The target was an AAA+ ATPase domain-containing protein from Coriobacteriia.

Target sequence: MVGYEPCGCPGAERERQEADREEAERGAREDAERRRRAYERAGIKPRFAGAESPMAAGVMEGVRRGRGAYIFGPVGTGKSHLASAVARMAVDEGMRVRVTDMPGIIARLKGTFGTQASEEDVLAGLSRCGLLVIDDLGKEPPTDWTLTQVFRVINDRYETMRPVVVTSQYDLKALGGRLSRNGDVDTALAIVSRLSEMCAKHEMRGADRRLHVQG

Starting nanobody, numbered sequentially: EVQLVESGGGLVQPGGSLRLSCAASGFRFDFFFLSWVRQAPGKGLEWVATIDWEGKSTDYVDSVQGRFTISRDNAKKSLYLQMNSLRAEDTAVYYCARGGFWPSVPGLRRLKRGQGTLVTVSS

In silico complex, binder last:
């Protein structure tokens, strides 16, 4: 470019710089694709694949140490977005993450009936992952059987100090009422007691925001 | 505080073997995938191998497949790399890293890693 001052080997220098940029861009695309697949395997829904929250770093700090979070508040306050942001951070850091909800747990367990798949293997997957996220707990009152299965998972994680992140419309007291509505009060209260000890509580308040949605 | 301390590097002839170790502390070891990464003289970081949190699943860069074996002992909070049939191009500083596989240089920089242990393969 500069006609009176040669820059070493201008053509070779320019080609090397372009090749370096192209390789860096390809690497970034490959990294993003691997991350996307990892989020999908963890159960992070596409709506939340880009989830970010200013509170996520604080929750994730506890998760690294085995402390969960109980995120509660009215519909539309960003509970699932915060939980998904934490799940994304955990996946990015190399944790085994499972994001699910009560219907998903039930469906997986019922899916073993009449097949070669083991109920124990499903429960082990929920109990042994590094981070378990249970979205929207208490939305539907559970059966006694469902409550027993959820207790087994929660109690095992409690005993091994493995974190759980829970979102719910209900604070923990009200959650106890929701979980016990159709039967076993003792099991419902045991779950709430475990969550109360395992989890930092995060109340979500304020306006209903879909987290930086234009419009 | 998160600490990862590598050991076991040294000088070895081509065709030889070394076993690298990494002692981890300050975090829940069994929560994370673990990796080995390396940096050859004058080169950038290169991912070498990753192992899942239970030791059931492993993955390797093509150039070391069949020669290197990654393993972990969660009770001892330790990660290992058995390196066999060493070649001159394996000469590098080897780092133990917390986290999974991220092949791009920005991804590798995000991994928490130790100070490294030097492996020199020379006749």
């Amino acid at each position: 470019m500069v006609g009176y001052e040669p820059c070493g080997c201008p053509g070779a220098e320019r080609e090397r710089q372009e090749a370096d940029r192209e390789e860096a861009e390809r690497g970034a695309r490959e990294d993003a694709e691997r991350r996307r697949r990892a989020y999908e395997r963890a159960g992070i829904k596409p709506r939340f694949a880009g989830a970010e929250s200013p509170m996520a770093a604080g929750v994730m700090e506890g998760v690294r140490r085995g402390r969960g979070a109980y995120i509660f508040g009215p519909v539309g306050t960003g509970k699932s977005h915060l939980a998904s942001a934490v799940a994304r951070m955990a996946v990015d850091e190399g944790m085994r993450v499972r994001v699910t909800d009560m219907p998903g747990i039930i469906a997986r367990l019922k899916g073993t009936f009449g097949t070669q798949a083991s109920e124990e293997d499903v429960l082990a997957g929920l109990s042994r992952c590094g981070l378990l996220v249970i979205d929207d707990l208490g939305k539907e009152p559970p059966t006694d059987w469902t409550l027993t299965q959820v207790f087994r998972v929660i109690n095992d994680r409690y005993e091994t100090m493995r974190p759980v992140v829970v979102t719910s419309q209900y604070d923990l007291k009200a959650l106890g009422g929701r979980l016990s509505r159709n039967g076993d009060v003792d099991t419902a209260l045991a779950i709430v007691s475990r969550l109360s000890e395992m989890c930092a509580k995060h109340e979500m308040r304020g306006a209903d925001r879909r987290l930086h949605v234009q419009g | 505080e998160v600490q990862l301390v590598e050991s076991g590097g040294g000088l070895v002839q081509p065709g030889g073997s070394l076993r690298l170790s990494c002692a981890a502390s300050g975090f829940r070891f069994d929560f994370f995938f673990l990796s080995w990464v390396r940096q050859a003289p004058g080169k950038g970081l290169e991912w070498v191998a990753t192992i899942d949190w239970e030791g059931k699943s492993t993955d390797y860069v093509d150039s070391v497949q069949g020669r290197f074996t990654i393993s972990r002992d969660n009770a001892k909070k330790s990660l290992y790399l058995q390196m066999n049939s060493l070649r001159a191009e394996d000469t590098a500083v080897y780092y133990c890293a917390r986290g999974g596989f991220w092949p791009s240089v920005p991804g590798l920089r995000r991994l928490k890693r130790g100070q490294g242990t030097l492996v020199t393969v020379s006749s």

All structures and binding outcomes described here were computational predictions, not experimental measurements.

The first mutant carried F32M in the nanobody's CDR1 and was predicted to bind far more weakly than the starting design. Phe32 had rested against target Glu93 and Met95, whereas the methionine mutant could not be placed reliably on the target. The flat, rigid ring may have provided support that a flexible chain could not.

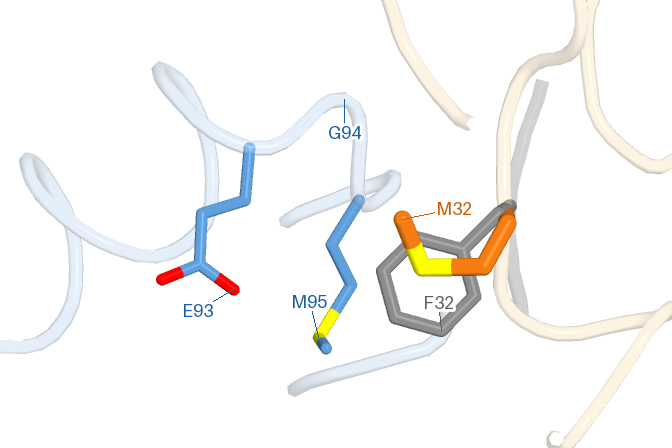
F32M near target Glu93, Gly94 and Met95, with the old side chain in gray, the new one in orange and target residues in blue. Dashes in these pictures mark polar contacts in a single prediction; only those that persist from model to model count as bonds in the text.

With F101D in CDR3, the modelled interaction was essentially unchanged. Phe101 had leaned on Arg34 in a target helix, and aspartate replaced that contact with a salt bridge and a backbone hydrogen bond to the same residue. The polar gains apparently just offset the lost packing, and the starting design was retained.

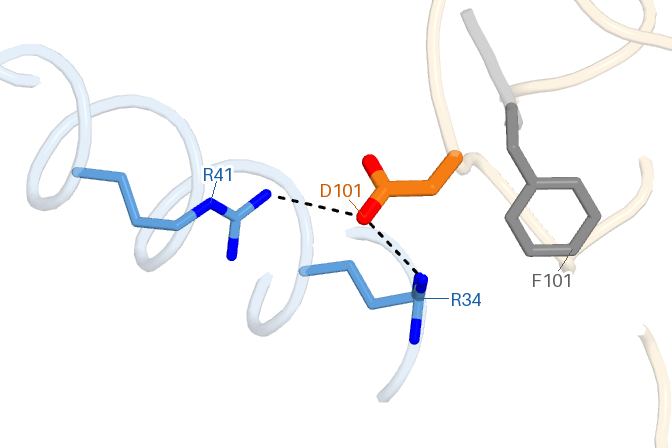
F101D with target Arg34 and Arg41.

F101L, at the same position, was expected to enhance affinity, and this mutant became the best design so far. Leucine only grazed target Arg34 and Val91, so closer contact did not explain the gain. A smaller hydrophobic side chain may have been easier for the loop to accommodate.

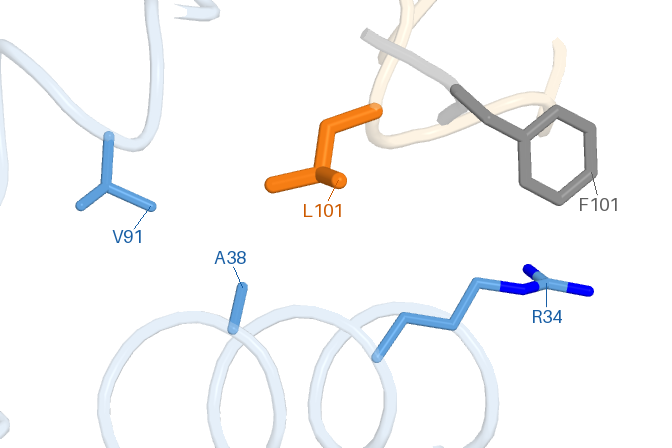
F101L with target Arg34, Ala38 and Val91.

Adding D30N in CDR1 to the F101L design weakened the modelled interaction. Asp30 had formed a salt bridge with Arg162 in a target loop, while asparagine found no lasting partner. Because the two side chains are similar in size, the negative charge was probably what mattered.

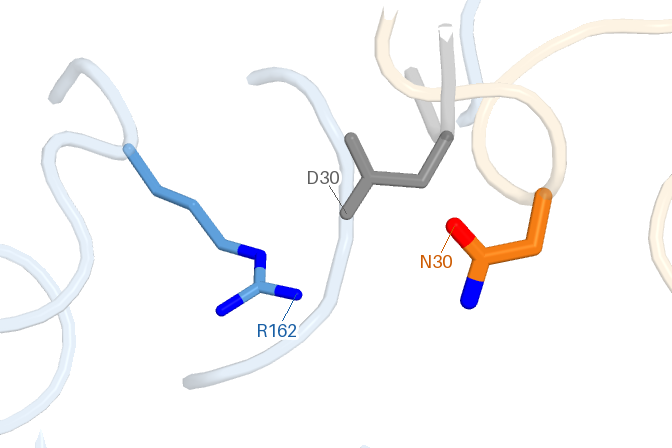
D30N with target Arg162.

The CDR2 mutant E54L was expected to be a weaker binder than the F101L design. Glu54 had paired with target Arg96 through a salt bridge, and leucine made no persistent contact in its place, suggesting that an acidic group suited this region better than an aliphatic one.

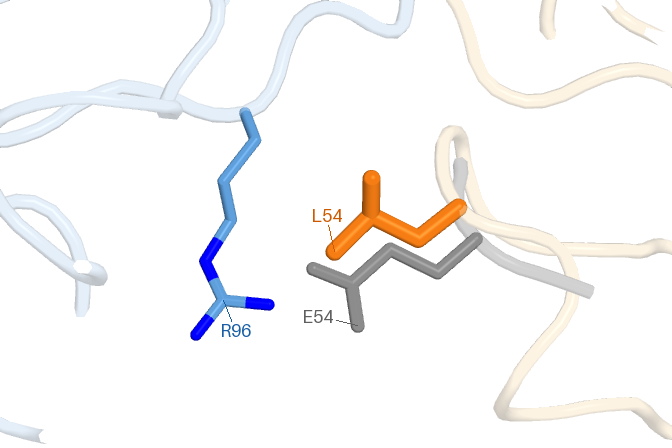
E54L with target Arg96.

W102R in CDR3 left predicted affinity about the same and was not carried forward. Tryptophan had lain against target Arg34, Arg35 and Asp92. Arginine instead made a backbone hydrogen bond to Arg34, and the binder's neighbouring Pro103 lost its contact with that residue. Despite its broad contact, the indole ring appeared replaceable.

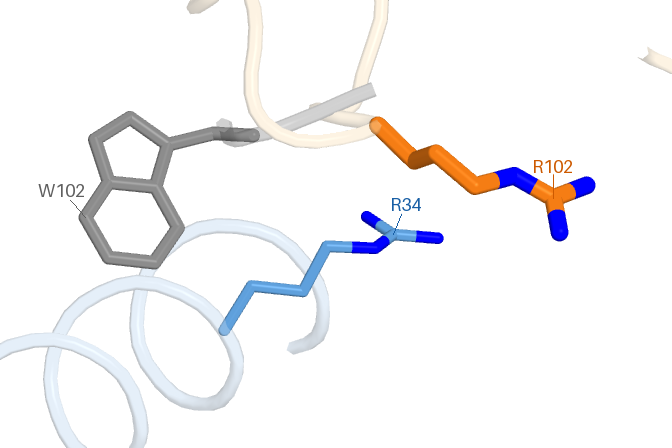
W102R with target Arg34, the earlier binder superimposed on the new pose.

Further along CDR3, S104Q was expected to reduce affinity. Ser104 had donated a hydrogen bond to target Asp31, whereas the longer glutamine merely brushed Gly27 and Asp31. Binder Val105 gained contact with Asp31, and binder Arg110 no longer sat near the like-charged target Arg35, but these changes seemingly did not make up for the serine's bond.

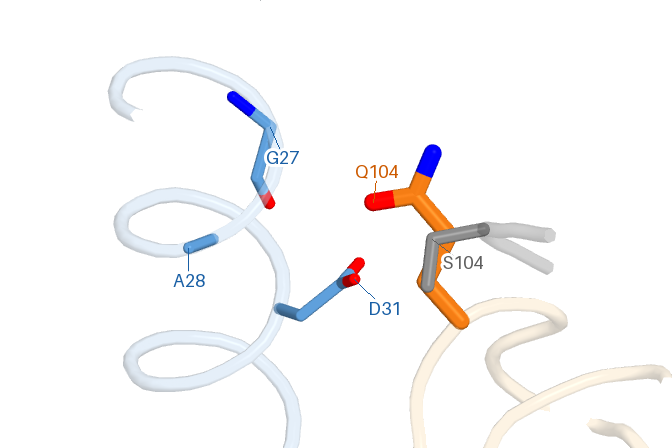
S104Q with target Gly27, Ala28 and Asp31.

The R98K mutant, altered at the base of CDR3, was predicted to bind about as tightly as the F101L design, which remained the best design so far. Like arginine, lysine formed a salt bridge with target Glu93 while lying near the positively charged target Arg64. Either basic side chain seemed adequate.

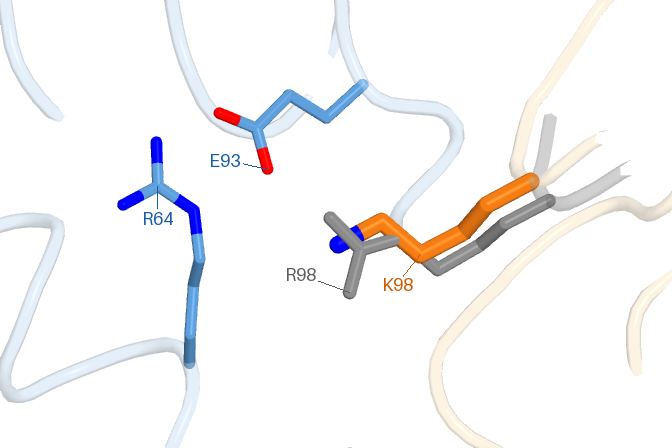
R98K with target Arg64 and Glu93.

The modelled interaction became weaker with W53Y in CDR2. Trp53 had hydrogen-bonded to the backbone of target Gly94 and nestled against Met95 and Arg96. Tyrosine kept only the Arg96 contact, so it apparently gave up part of the tryptophan's hold without offering anything new.

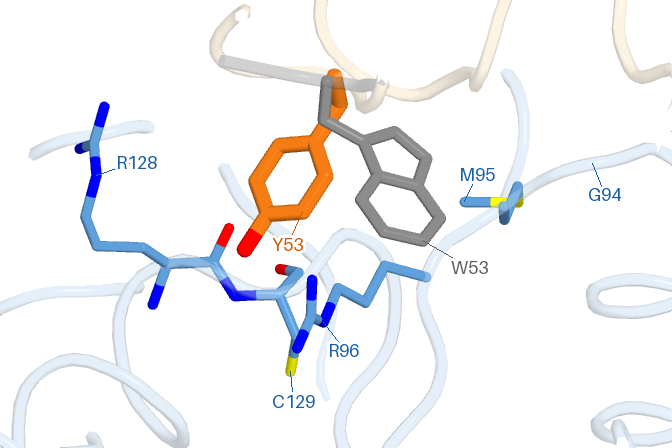
W53Y with target Gly94, Met95, Arg96, Arg128 and Cys129.

W102Q made no appreciable difference to predicted binding and was set aside. The tryptophan's contacts with target Arg34, Arg35 and Asp92 gave way to a glancing touch on Asp31. Together with W102R, this suggested that a large aromatic side chain at position 102 added little overall.

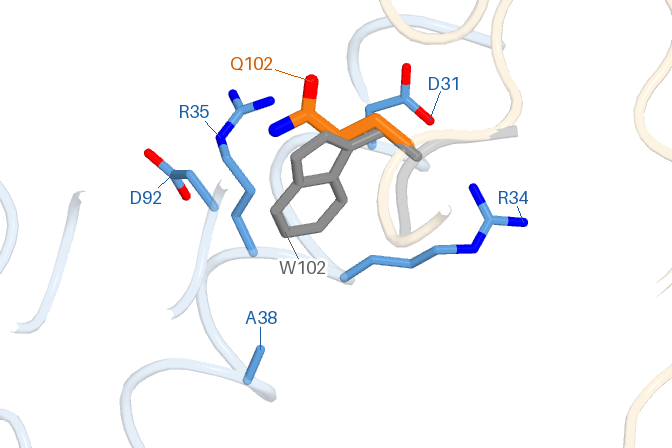
W102Q with target Asp31, Arg34, Arg35, Ala38 and Asp92.

With P103R in CDR3, the nanobody was predicted to bind far more tightly, and the substitution joined F101L in the best design so far. Arginine preserved the proline's packing against target Arg34, despite the like charges, and added a backbone hydrogen bond to target Asp31. Binder Leu101 now settled against Arg34 and Arg35 and made a backbone hydrogen bond to Arg34. Meanwhile, binder Trp102 lost contact with Arg34, and binder Arg110 was no longer close to Arg35. Proline restricts the backbone and lacks an amide hydrogen, so replacing it plausibly let the loop fit the target helix better.

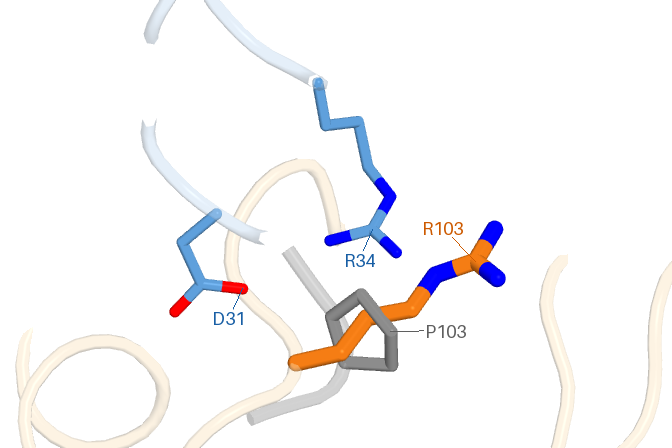
P103R with target Asp31 and Arg34.

In this new background, R103S was expected to reduce affinity. Serine kept the backbone hydrogen bond to target Asp31 but not the contact with Arg34. Binder Leu101 also lost its hold on Arg34 and Arg35, and binder Arg110 again approached Arg35. Removing proline therefore seemed only part of the benefit of Arg103, whose long side chain probably helped seat the loop.

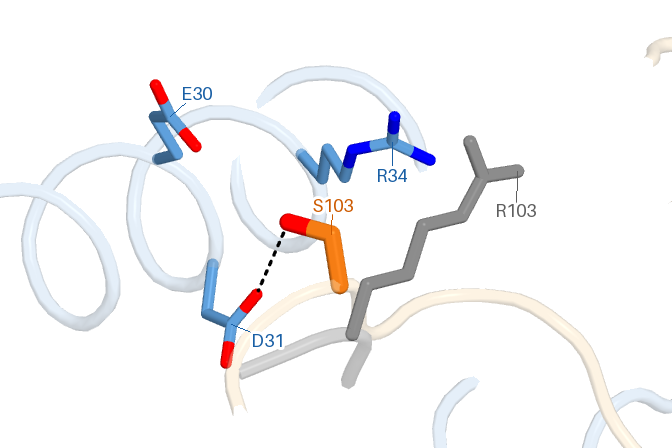
R103S with target Glu30, Asp31 and Arg34.

The L101D mutant was expected to be a far weaker binder than the best design so far. Leu101 had contacted target Arg34, Arg35 and Val91, and with aspartate no dependable binding arrangement emerged. Aspartate had been tolerated here in the starting design, so its cost appeared to depend on context: with Arg103 present, the loop may have relied more on nonpolar packing at position 101.

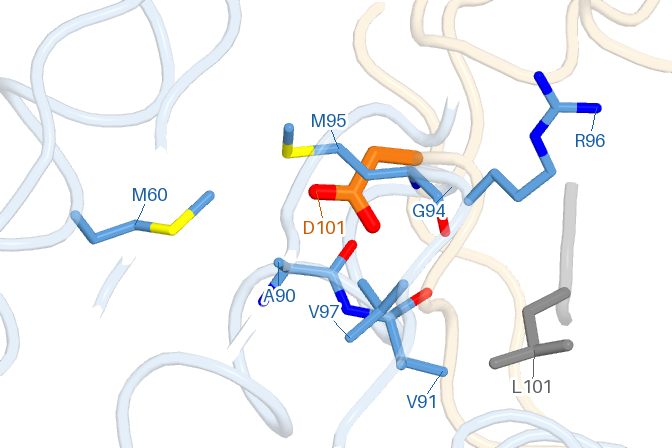
L101D superimposed on the earlier design's pose, with target residues including Val91, Gly94, Met95 and Arg96.

R103E made the modelled interaction much weaker. Glutamate retained the backbone hydrogen bond to target Asp31 and the packing against Arg34, and even formed a salt bridge with the latter. However, binder Leu101 lost its backbone hydrogen bond to Arg34, and binder Arg110 returned to the vicinity of target Arg35. These changes did not fully explain so large a loss, although repulsion from the acidic Asp31 may have contributed.

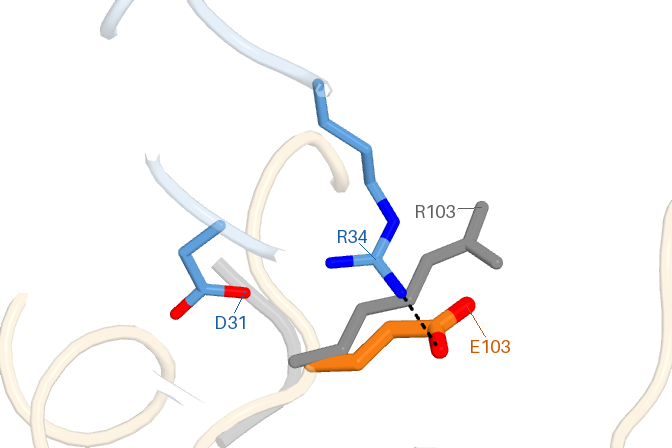
R103E with target Asp31 and Arg34.

W53D in CDR2 strengthened the modelled interaction and was carried forward with F101L and P103R. Aspartate gave up the tryptophan's contacts with target Gly94 and Met95 but stayed against Arg96 and formed a salt bridge with it. Binder Asp52 also gained a salt bridge to Arg96, while binder Phe33 and Phe31 picked up contacts with target Arg96 and Arg64, respectively. Binder Leu101 lost touch with target Val91. Unlike tyrosine, aspartate offered a complementary charge, which probably outweighed the lost aromatic surface.

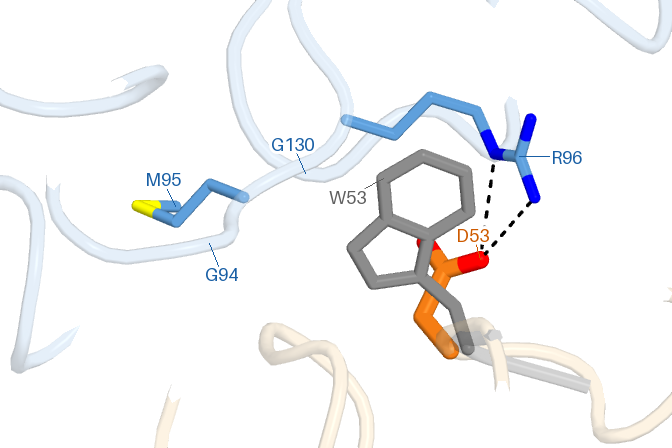
W53D with target Gly94, Met95, Arg96 and Gly130.

L101I was expected to leave affinity roughly unchanged and was not adopted. Isoleucine lay against target Arg34 and Arg35 as leucine had, suggesting that the position of the side-chain branch mattered little.

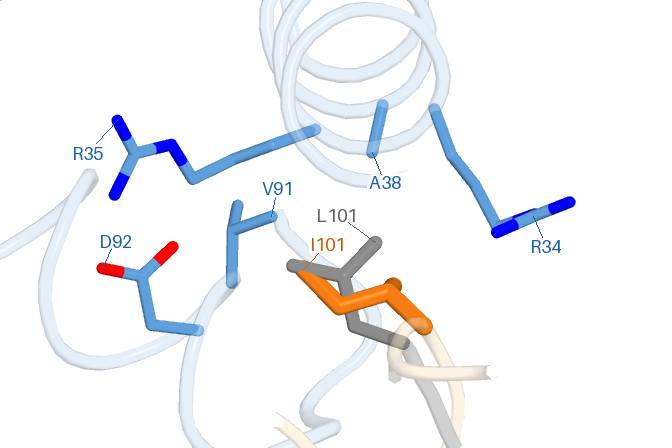
L101I with target Arg34, Arg35, Ala38, Val91 and Asp92.

The best design overall combined W53D, F101L and P103R. It had a confidently modelled interface and was predicted to bind far more tightly than the starting nanobody.

Final sequence: EVQLVESGGGLVQPGGSLRLSCAASGFRFDFFFLSWVRQAPGKGLEWVATIDDEGKSTDYVDSVQGRFTISRDNAKKSLYLQMNSLRAEDTAVYYCARGGLWRSVPGLRRLKRGQGTLVTVSS

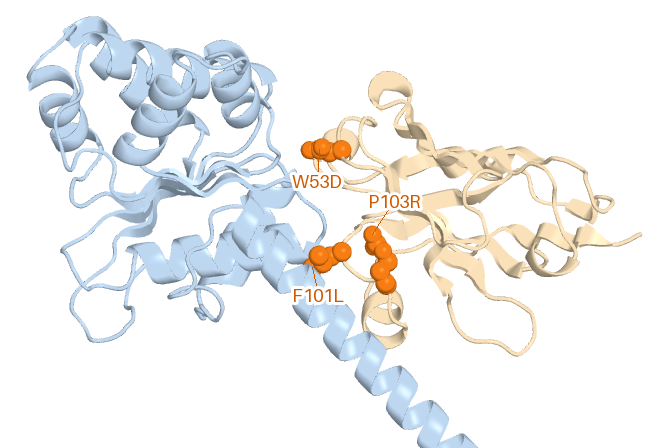
The final complex, with the target in pale blue, the binder in pale orange and side chains that differ from the start as orange spheres.

Taken together, the predictions favored a binder that met the target's loop arginines with acidic side chains: Asp30 for target Arg162, and Asp52, Asp53 and Glu54 around target Arg96. Binder Phe31, Phe32 and Phe33 covered the surface around target Met95, although only Phe32 was tested. Position 98 accepted arginine or lysine opposite target Glu93. Along the target helix bearing Asp31, Arg34 and Arg35, the predictions favored leucine or isoleucine at binder position 101, arginine at 103 and a small hydrogen-bonding serine at 104, while position 102 was permissive in the background tested. They disfavored removing the charge at 30 or 54, methionine at 32, tyrosine at 53, glutamine at 104, aspartate at 101 alongside Arg103, and proline, serine or glutamate at 103. Added negative charge thus improved predicted binding beside target Arg96 but not beside Arg34, where packing and backbone hydrogen bonds appeared to count for more.